Biochemist: One isoleucine stands out on a helix of our target, an anti-sigma factor antagonist from Actinomycetes, with both CDR1 and CDR3 of the starting nanobody leaning on it. Here are the sequences, each numbered straight through rather than by an antibody scheme.

Target: MIFRVLSGTSPARPGEVPVVQVTGELDFHNAARLREALVAIHVDSGKGLVLDLSELTYCDSTGITVLIGVHQRAEAAGGRLVLAAMNTELSRTFAMIGLDQIFSTEPSVEGAVERLESAG

Starting nanobody: QVQLQESGGGLVQPGGSLRLSCTASESIDDVILNGWYRQISGKERELVARIFAEGSYTDYSDSVKGRFTITRDNTKNTVYLQMNSLKRGDTAVYYCNALFFKGGQLGRIWGQGTQVTVSS

Co-folded model of the target and the binder:
């Protein structure tokens, strides 16, 4: 499985919600790459961040730690992290862990962007 | 087979403090989080506090924020719940749990519970 991180709006224009796509398996092998890519994308106050998880197939405990870290940085900056388009199996795993009570989620990337744009 | 043992419950006056401990019989690999739950008589079990294994991220129910603190001592395989400024509404059986990955699947274990009674 090829792991990739792609940004649709990086560097983000003023007023645009950054969208980052994560593809493949997020695990101890590649968690640092996601962490580094997200450092380059600053979450401005009121803009937030969308992670497009439509092609994410697996996430281990290390990957979960990275996502929690991104969530904390977004909140500290006055924004919000929205996880978009998770497949059914991953959504079920997150719910069983209780991560759905921490993260904002949307079934589509478009919905996630609209949610953050209407908030700001 | 790993078991969790709670201790530290008891009778305390309103405004008092207790420290609950949850000790695992052996180290648990790939822990995602440890949690404290409580069951107030006549109600469903509810989350009180949880601590994620990496990064020490903690999360609390609104009813206990600022009064309760969850911590972990990995050298003793023990998770603590420091409970300050106790109220009569905190009377419950308190359970700890651990959530972990085993063979790529989620596993969960619960302790047997410890009674906390806040009464004058």
């Amino acid at each position: 499985m090829i792991f990739r991180v792609l940004s649709g709006t990086s560097p983000a224009r003023p007023g645009e919600v950054p969208v980052v796509q994560v593809t493949g398996e997020l695990d101890f092998h590649n968690a640092a790459r996601l962490r580094e890519a997200l450092v380059a994308i600053h979450v401005d106050s009121g803009k937030g961040l969308v992670l497009d998880l439509s092609e994410l197939t697996y996430c281990d405990s290390t990957g979960i730690t990275v996502l929690i870290g991104v969530h904390q940085r977004a909140e500290a900056a006055g924004g919000r992290l929205v996880l978009a388009a998770m497949n059914t199996e991953l959504s079920r795993t997150f719910a069983m862990i209780g991560l759905d009570q921490i993260f904002s989620t949307e079934p589509s990337v478009e919905g996630a962007v609209e949610r953050l744009e209407s908030a700001g | 087979q790993v078991q969790l043992q709670e201790s530290g419950g008891g009778l305390v006056q309103p405004g008092g403090s207790l420290r609950l401990s949850c000790t695992a019989s052996e180290s648990i690999d790939d822990v995602i989080l440890n949690g404290w739950y409580r069951q107030i008589s006549g109600k469903e079990r509810e989350l009180v506090a949880r601590i994620f294994a990496e990064g020490s991220y903690t999360d609390y129910s609104d009813s206990v924020k600022g009064r309760f603190t969850i911590t972990r001592d990995n050298t003793k395989n023990t998770v603590y719940l420091q409970m300050n400024s106790l109220k009569r509404g905190d009377t419950a059986v308190y359970y700890c749990n651990a959530l972990f990955f085993k063979g790529g699947q989620l596993g969960r274990i619960w302790g047997q519970g410890t009674q906390v009674t806040v009464s004058s």

Structural biologist: That is the target's I97, in a largely helical site bordered by loops. Every structure and binding effect we discuss is calculated, and none is measured.

Biochemist: What does the first trial, F52V in the binder's CDR2, do?

Structural biologist: Predicted affinity decreases sharply. F52 rests against the target's I68, L99 and I102, and with valine there is no reliable binding pose. Valine is also hydrophobic, but probably too short to span that patch.

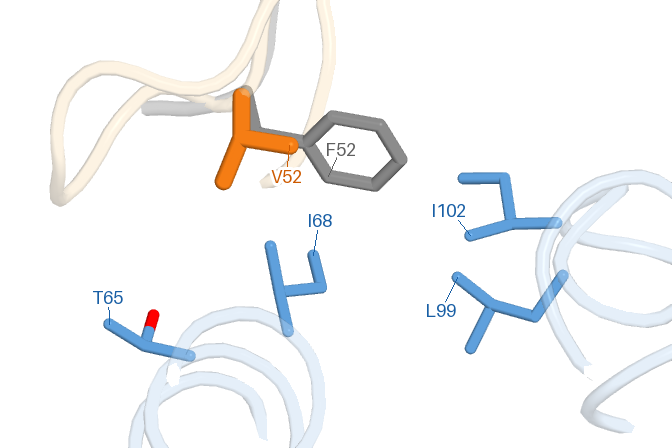
F52V laid onto the earlier pose, with the old side chain gray, the new one orange and the target's T65, I68, L99 and I102 blue. Only one of the repeated predictions is pictured each time, with dashes for its possible hydrogen bonds; some don't hold up in repeat predictions, and the text doesn't count them.

Biochemist: How about I28L, in CDR1?

Structural biologist: It ranks far lower. I28 has no consistent contact with the target, yet the leucine variant cannot be placed with confidence. Contacts don't explain this, though the loop's shape may depend on the isoleucine.

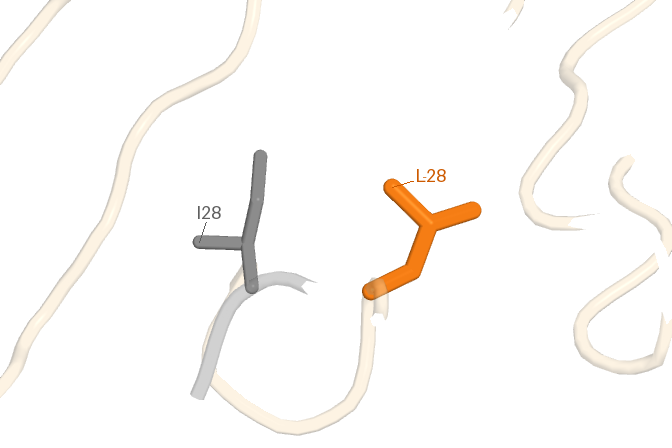
I28L laid onto the earlier pose, with no target residue near enough to draw.

Biochemist: And I32L, further along that loop?

Structural biologist: A large predicted loss. The binder's I32 sits against the target's I97, while L32 leaves the pose uncertain. Leucine is the same size but branches farther from the backbone, so shape may matter here.

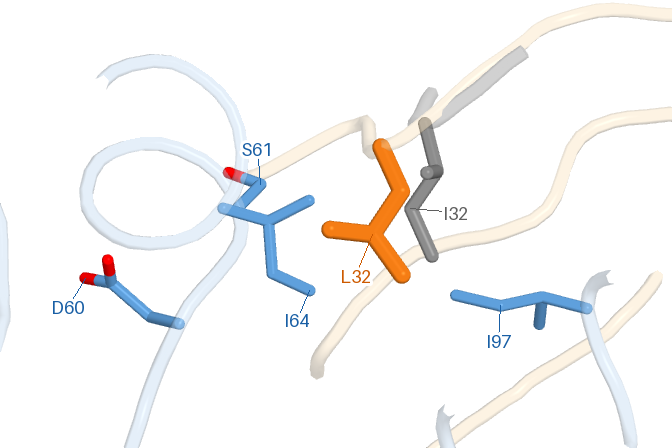
I32L beside the target's D60, S61, I64 and I97.

Biochemist: What happens with L99F in the binder's CDR3?

Structural biologist: It outperforms the start in silico and becomes the best design so far. The leucine touches the target's I97, whereas phenylalanine covers M96 as well, and the binder's L33 also settles against I97. The broader ring plausibly buries more of this greasy surface.

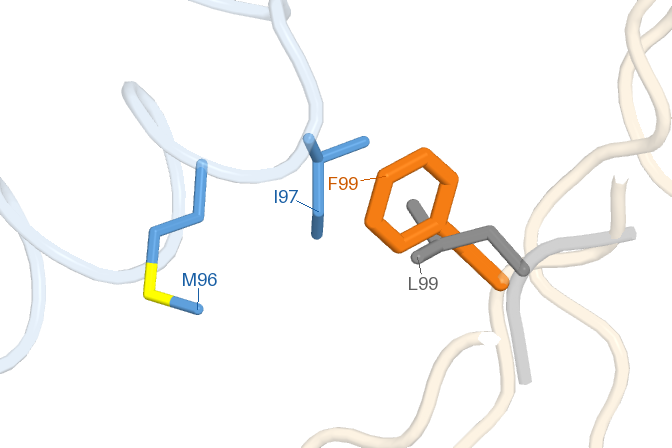
L99F with the target's M96 and I97.

Biochemist: With F99 in place, how does I32M fare?

Structural biologist: It ranks far below the best design so far. In that design, I32 nestles against the target's S61, I64 and I97, and methionine gives no dependable pose. A flexible, unbranched chain may be a poor stand-in for compact isoleucine.

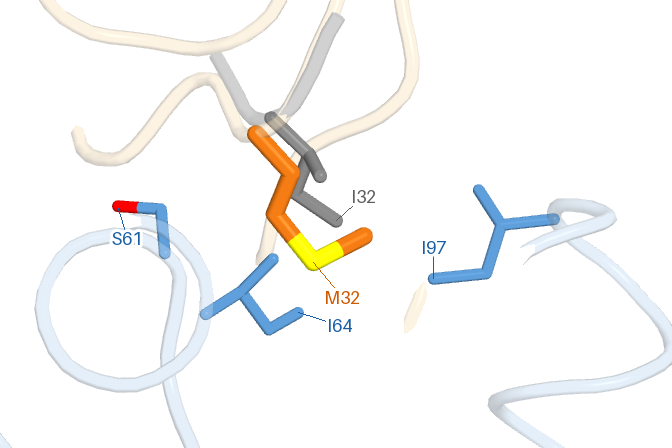
I32M near the target's S61, I64 and I97.

Biochemist: The next trial combines D30N in CDR1, S56N in CDR2 and G104R in CDR3. What comes of it?

Structural biologist: Predicted affinity increases, and all three are carried forward. The binder's D30 and S56 only graze the target's S61 and Q72, respectively, and neither asparagine holds a contact. G104 just brushes the target's Y58, but arginine lies against that ring and forms a salt bridge with the target's E25. Elsewhere, the binder's E54 gains packing and a hydrogen bond with the target's T62, while its F101 leaves the target's I64. The charge pair is an appealing explanation, but no substitution is tested alone.

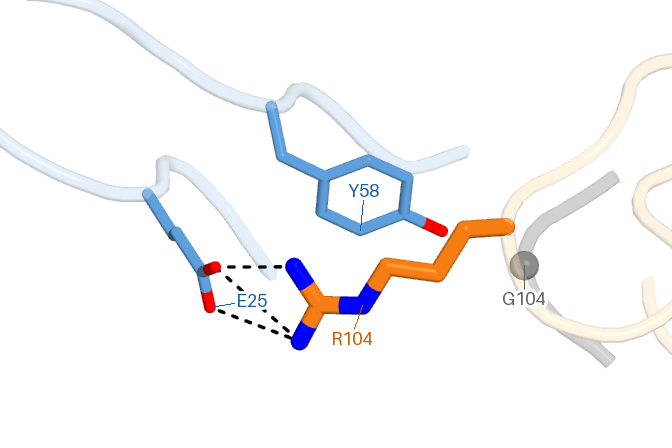
G104R with the target's E25 and Y58.

Biochemist: What about V31T in CDR1?

Structural biologist: The ranking is essentially unchanged, so valine stays. Both side chains merely skim the target's S61, leaving the new hydroxyl little to do there. The binder's Y57 picks up contact with the target's I102, without evident benefit.

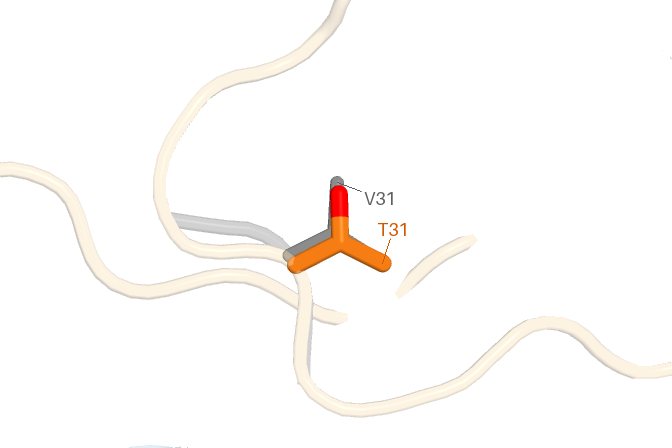
V31T, with no target residue within drawing range.

Biochemist: And F101K, in CDR3?

Structural biologist: It underperforms badly in silico. The binder's F101 lies against the target's D60 and T93, and the lysine variant has no trustworthy pose. Lysine could in principle pair with the aspartate, but the position seems to need a ring's flat surface more than a charge.

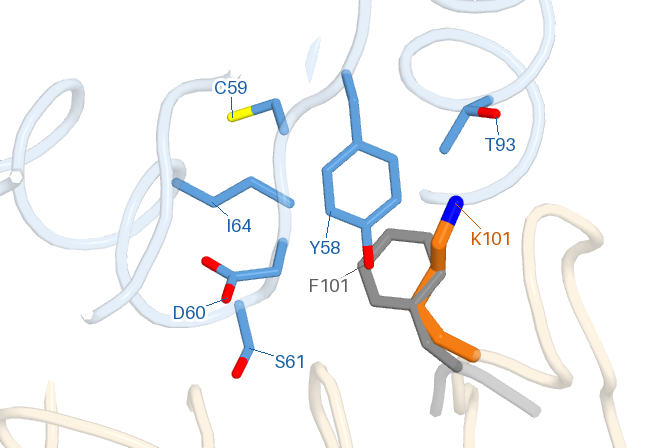
F101K among the target's Y58, D60, I64 and T93.

Biochemist: How do E54H in CDR2 and L106W in CDR3 do together?

Structural biologist: The pair brings a steep predicted loss. E54 hydrogen-bonds to the target's T62 and lies along T62 and T65, while the binder's L106 fits against the target's T93, M96 and I97. With both replaced, no convincing pose emerges. Histidine may forfeit the hydrogen bond, or tryptophan may crowd the helix, and this trial cannot separate them.

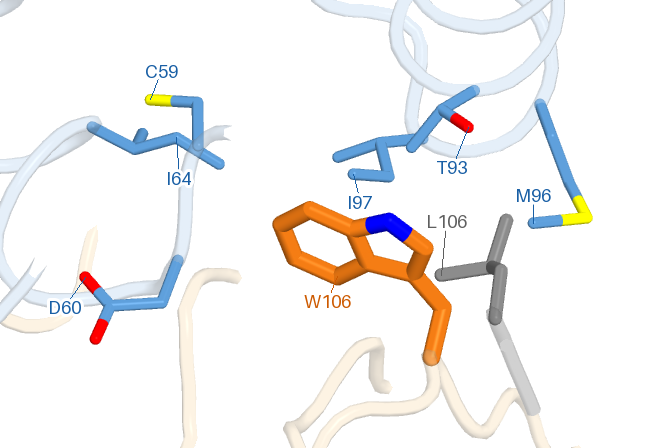
L106W near the target's I64, T93, M96 and I97.

Biochemist: What does G103R in CDR3 do?

Structural biologist: It ranks about level with the best design so far and is not kept. The glycine has a glancing contact with the target's Y58, and arginine finds no lasting partner. A positive charge on this loop seems to add little by itself.

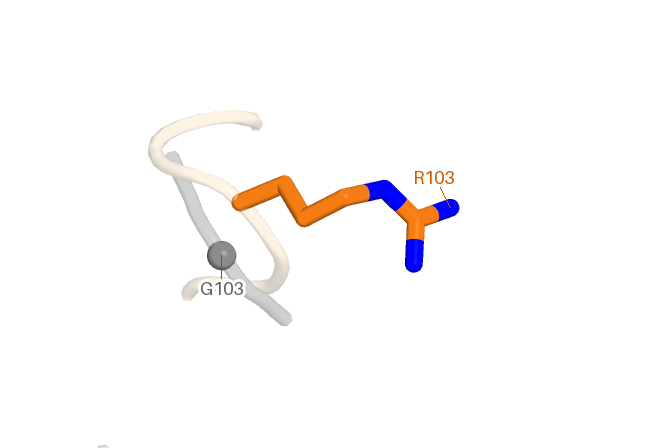
G103R, with no target residue close enough to show.

Biochemist: Back in CDR1, what about V31L?

Structural biologist: A predicted gain, so L31 is carried forward. Like valine, leucine only brushes the target's S61, so its own contacts don't explain the result. The binder's F101 does regain the target's I64, which hints at an indirect effect on how the loops sit.

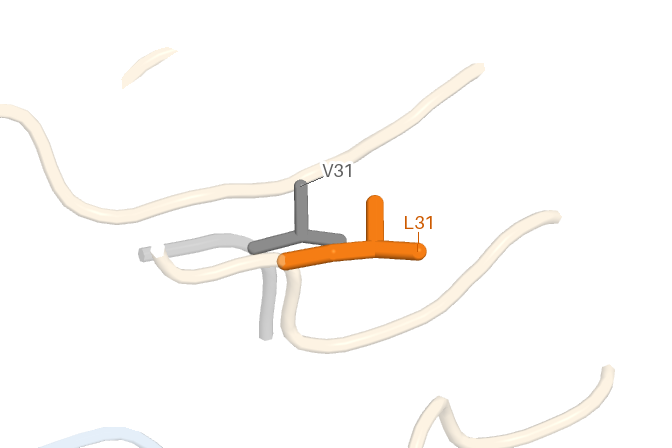
V31L, shown without target residues because none is near enough.

Biochemist: And F101L in CDR3?

Structural biologist: Predicted affinity decreases. The binder's phenylalanine reaches the target's D60, I64 and T93, but leucine keeps only D60. As with lysine, the loss suggests that the breadth of the ring matters, and hydrophobicity alone does not replace it.

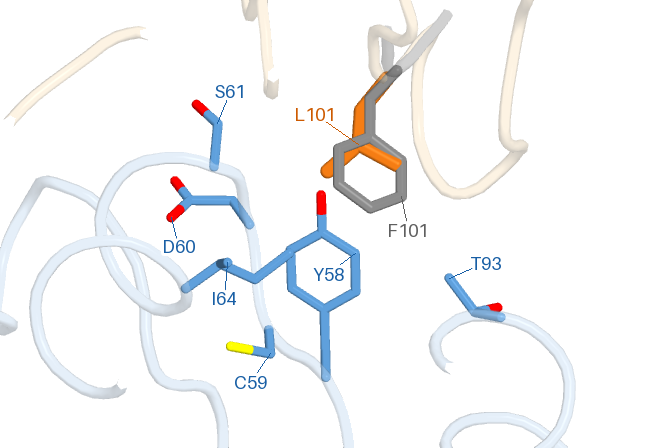
F101L among the target's Y58, D60, I64 and T93.

Biochemist: What is the outcome of G55A in CDR2 with F101Y in CDR3?

Structural biologist: This variant ranks higher and is now the best design so far. Glycine has no regular contact, whereas alanine's methyl group meets the target's T65 and I68. Tyrosine keeps the target's D60, trades I64 and T93 for Y58, and hydrogen-bonds to the backbone of C59. Meanwhile, the binder's R50 loses its contact with the target's I102 and its hydrogen bond to the G98 backbone. Both the added methyl and the added hydroxyl could help, so the credit stays with the pair.

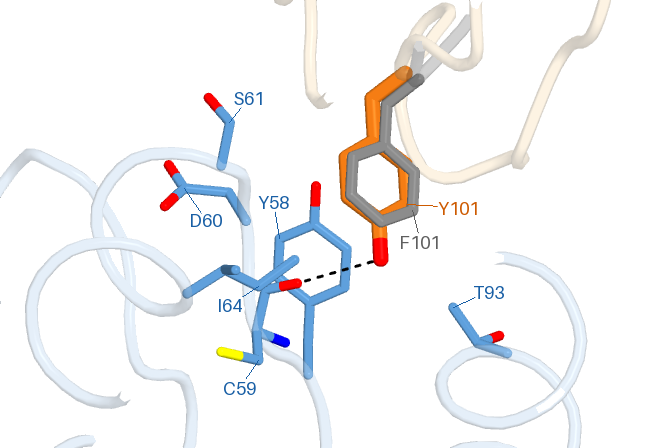
F101Y with the target's Y58, C59, D60, I64 and T93.

Biochemist: How does I32L in CDR1 fare on this background?

Structural biologist: It again underperforms by a wide margin in silico. Here I32 only grazes the target's S61, I64 and I97, while leucine presses against them, and the binder's R50 recovers its hydrogen bond to the target's G98. These contacts don't account for the loss. Taken with the earlier leucine and methionine results, it suggests that isoleucine's particular shape supports the loop.

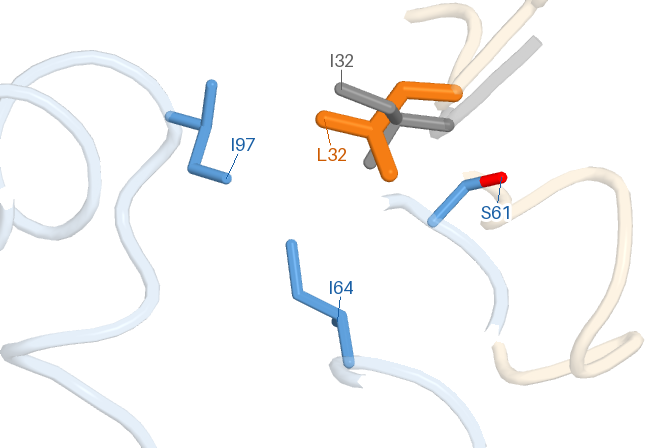
I32L against the target's S61, I64 and I97.

Biochemist: What about Y57G in CDR2?

Structural biologist: The predicted loss is large. The binder's Y57 covers the target's I68, Q72 and I102, while glycine keeps only a faint touch on Q72, and the binder's A55 loses the target's I68 too. The binder's I32 gains the target's S61, and R50 recovers the target's G98 and I102, but these apparently cannot make up for the missing ring.

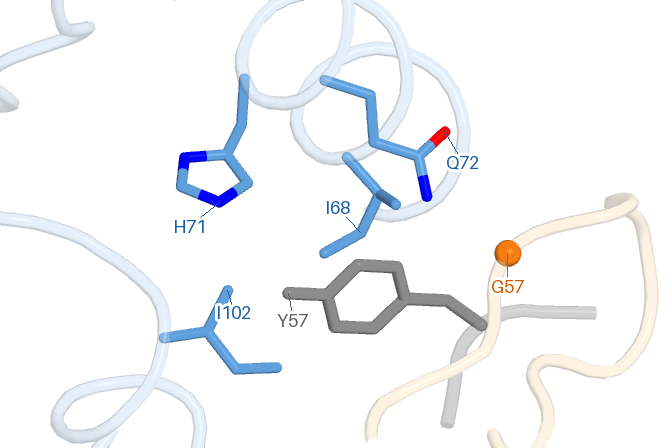
Y57G beside the target's I68, H71, Q72 and I102.

Biochemist: And G103W with R104N, both in CDR3?

Structural biologist: Together they rank much lower. Tryptophan makes no stable contact where glycine skims the target's Y58. Asparagine still lies against Y58 and hydrogen-bonds to it, but the salt bridge to the target's E25 is gone. The binder's F99 also loses the target's M96, although I32 gains the target's S61 and I64, and R50 bonds to its G98 again. The missing charge pair is a plausible cause, but the bulky tryptophan could equally disturb the loop.

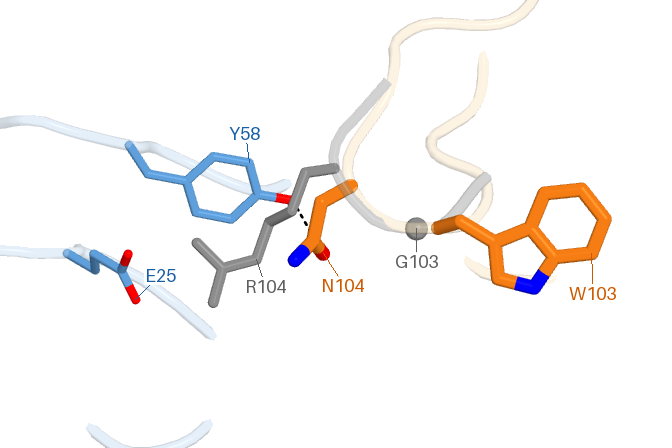
R104N and G103W with the target's E25 and Y58.

Biochemist: What do F99Y and Y101A in CDR3 give?

Structural biologist: Predicted affinity decreases greatly. The binder's F99 covers the target's M96 and I97, and its Y101 engages the target's Y58, C59 and D60. The double variant has no credible pose. Alanine removes a ring, as the other losing substitutions at 101 do, while tyrosine at 99 brings a hydroxyl to a nonpolar surface. Either could be responsible.

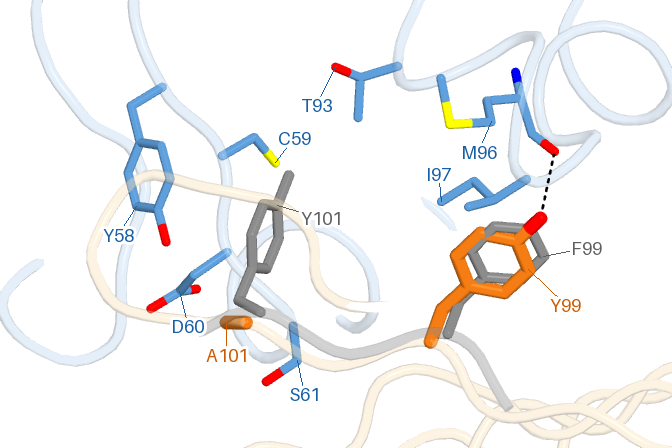
F99Y and Y101A near the target's Y58, C59, D60, M96 and I97.

Biochemist: How about F52P in CDR2?

Structural biologist: It heavily underperforms in silico. The phenylalanine's contacts with the target's I68, L99 and I102 give way to an uncertain pose. Like valine, proline probably cannot fill that space, and it may also strain the backbone.

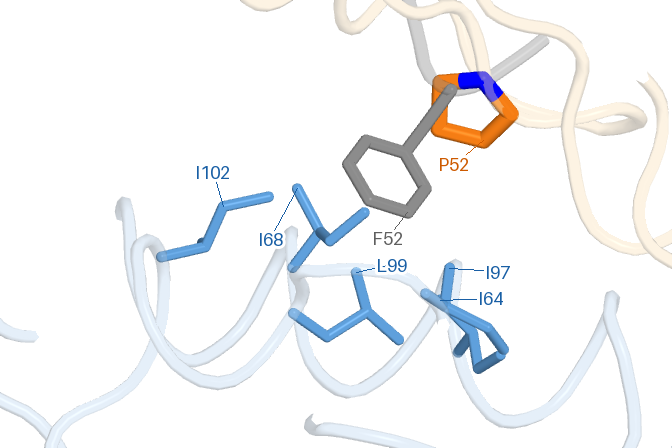
F52P near the target's I64, I68, I97, L99 and I102.

Biochemist: Which design comes out best overall?

Structural biologist: The one carrying D30N, V31L, G55A, S56N, L99F, F101Y and G104R. It ranks far higher than the start, and its interface is predicted with confidence.

Its sequence: QVQLQESGGGLVQPGGSLRLSCTASESIDNLILNGWYRQISGKERELVARIFAEANYTDYSDSVKGRFTITRDNTKNTVYLQMNSLKRGDTAVYYCNAFFYKGRQLGRIWGQGTQVTVSS

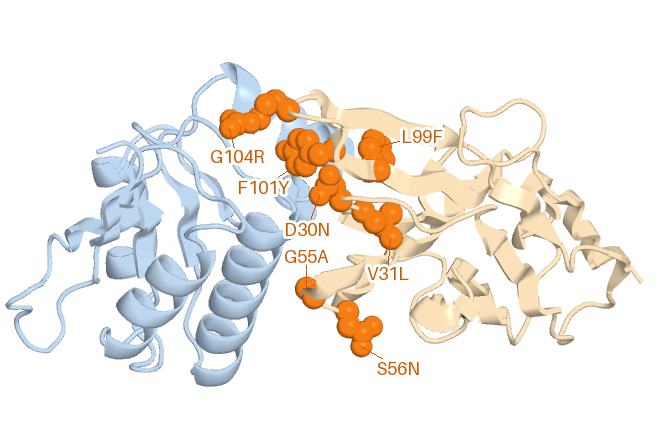
The whole final complex, with the target pale blue, the binder pale orange and the side chains that differ from the start as orange spheres.

Biochemist: So what does this target want from a binder?

Structural biologist: The predictions favor broad hydrophobic cover on its helices, with polar partners at the edges. The target's I68, L99 and I102 take the binder's aromatic F52, and the binder's Y57 extends that cover to the target's Q72. Alongside, the binder's E54 and small A55 lie along the target's T62, T65 and I68, while its R50 hydrogen-bonds to the target's Q101. Around the target's M96 and I97, the favored arrangement is phenylalanine at binder position 99, flanked by L33 and L106.

At the target's loops, the predictions favor an aromatic at binder position 101, with tyrosine able to bond to the backbone of the target's C59, and arginine at 104, facing the target's E25 and Y58. Both Y101 and R104 arrive with other substitutions, so their individual worth is less certain. In CDR1, leucine is preferred at 31.

The predictions argue against removing the rings at binder positions 52, 57 and 101, and against replacing I28 or I32, even with leucine. Side chains that hardly meet the target can still matter, and extra contacts do not guarantee a predicted gain.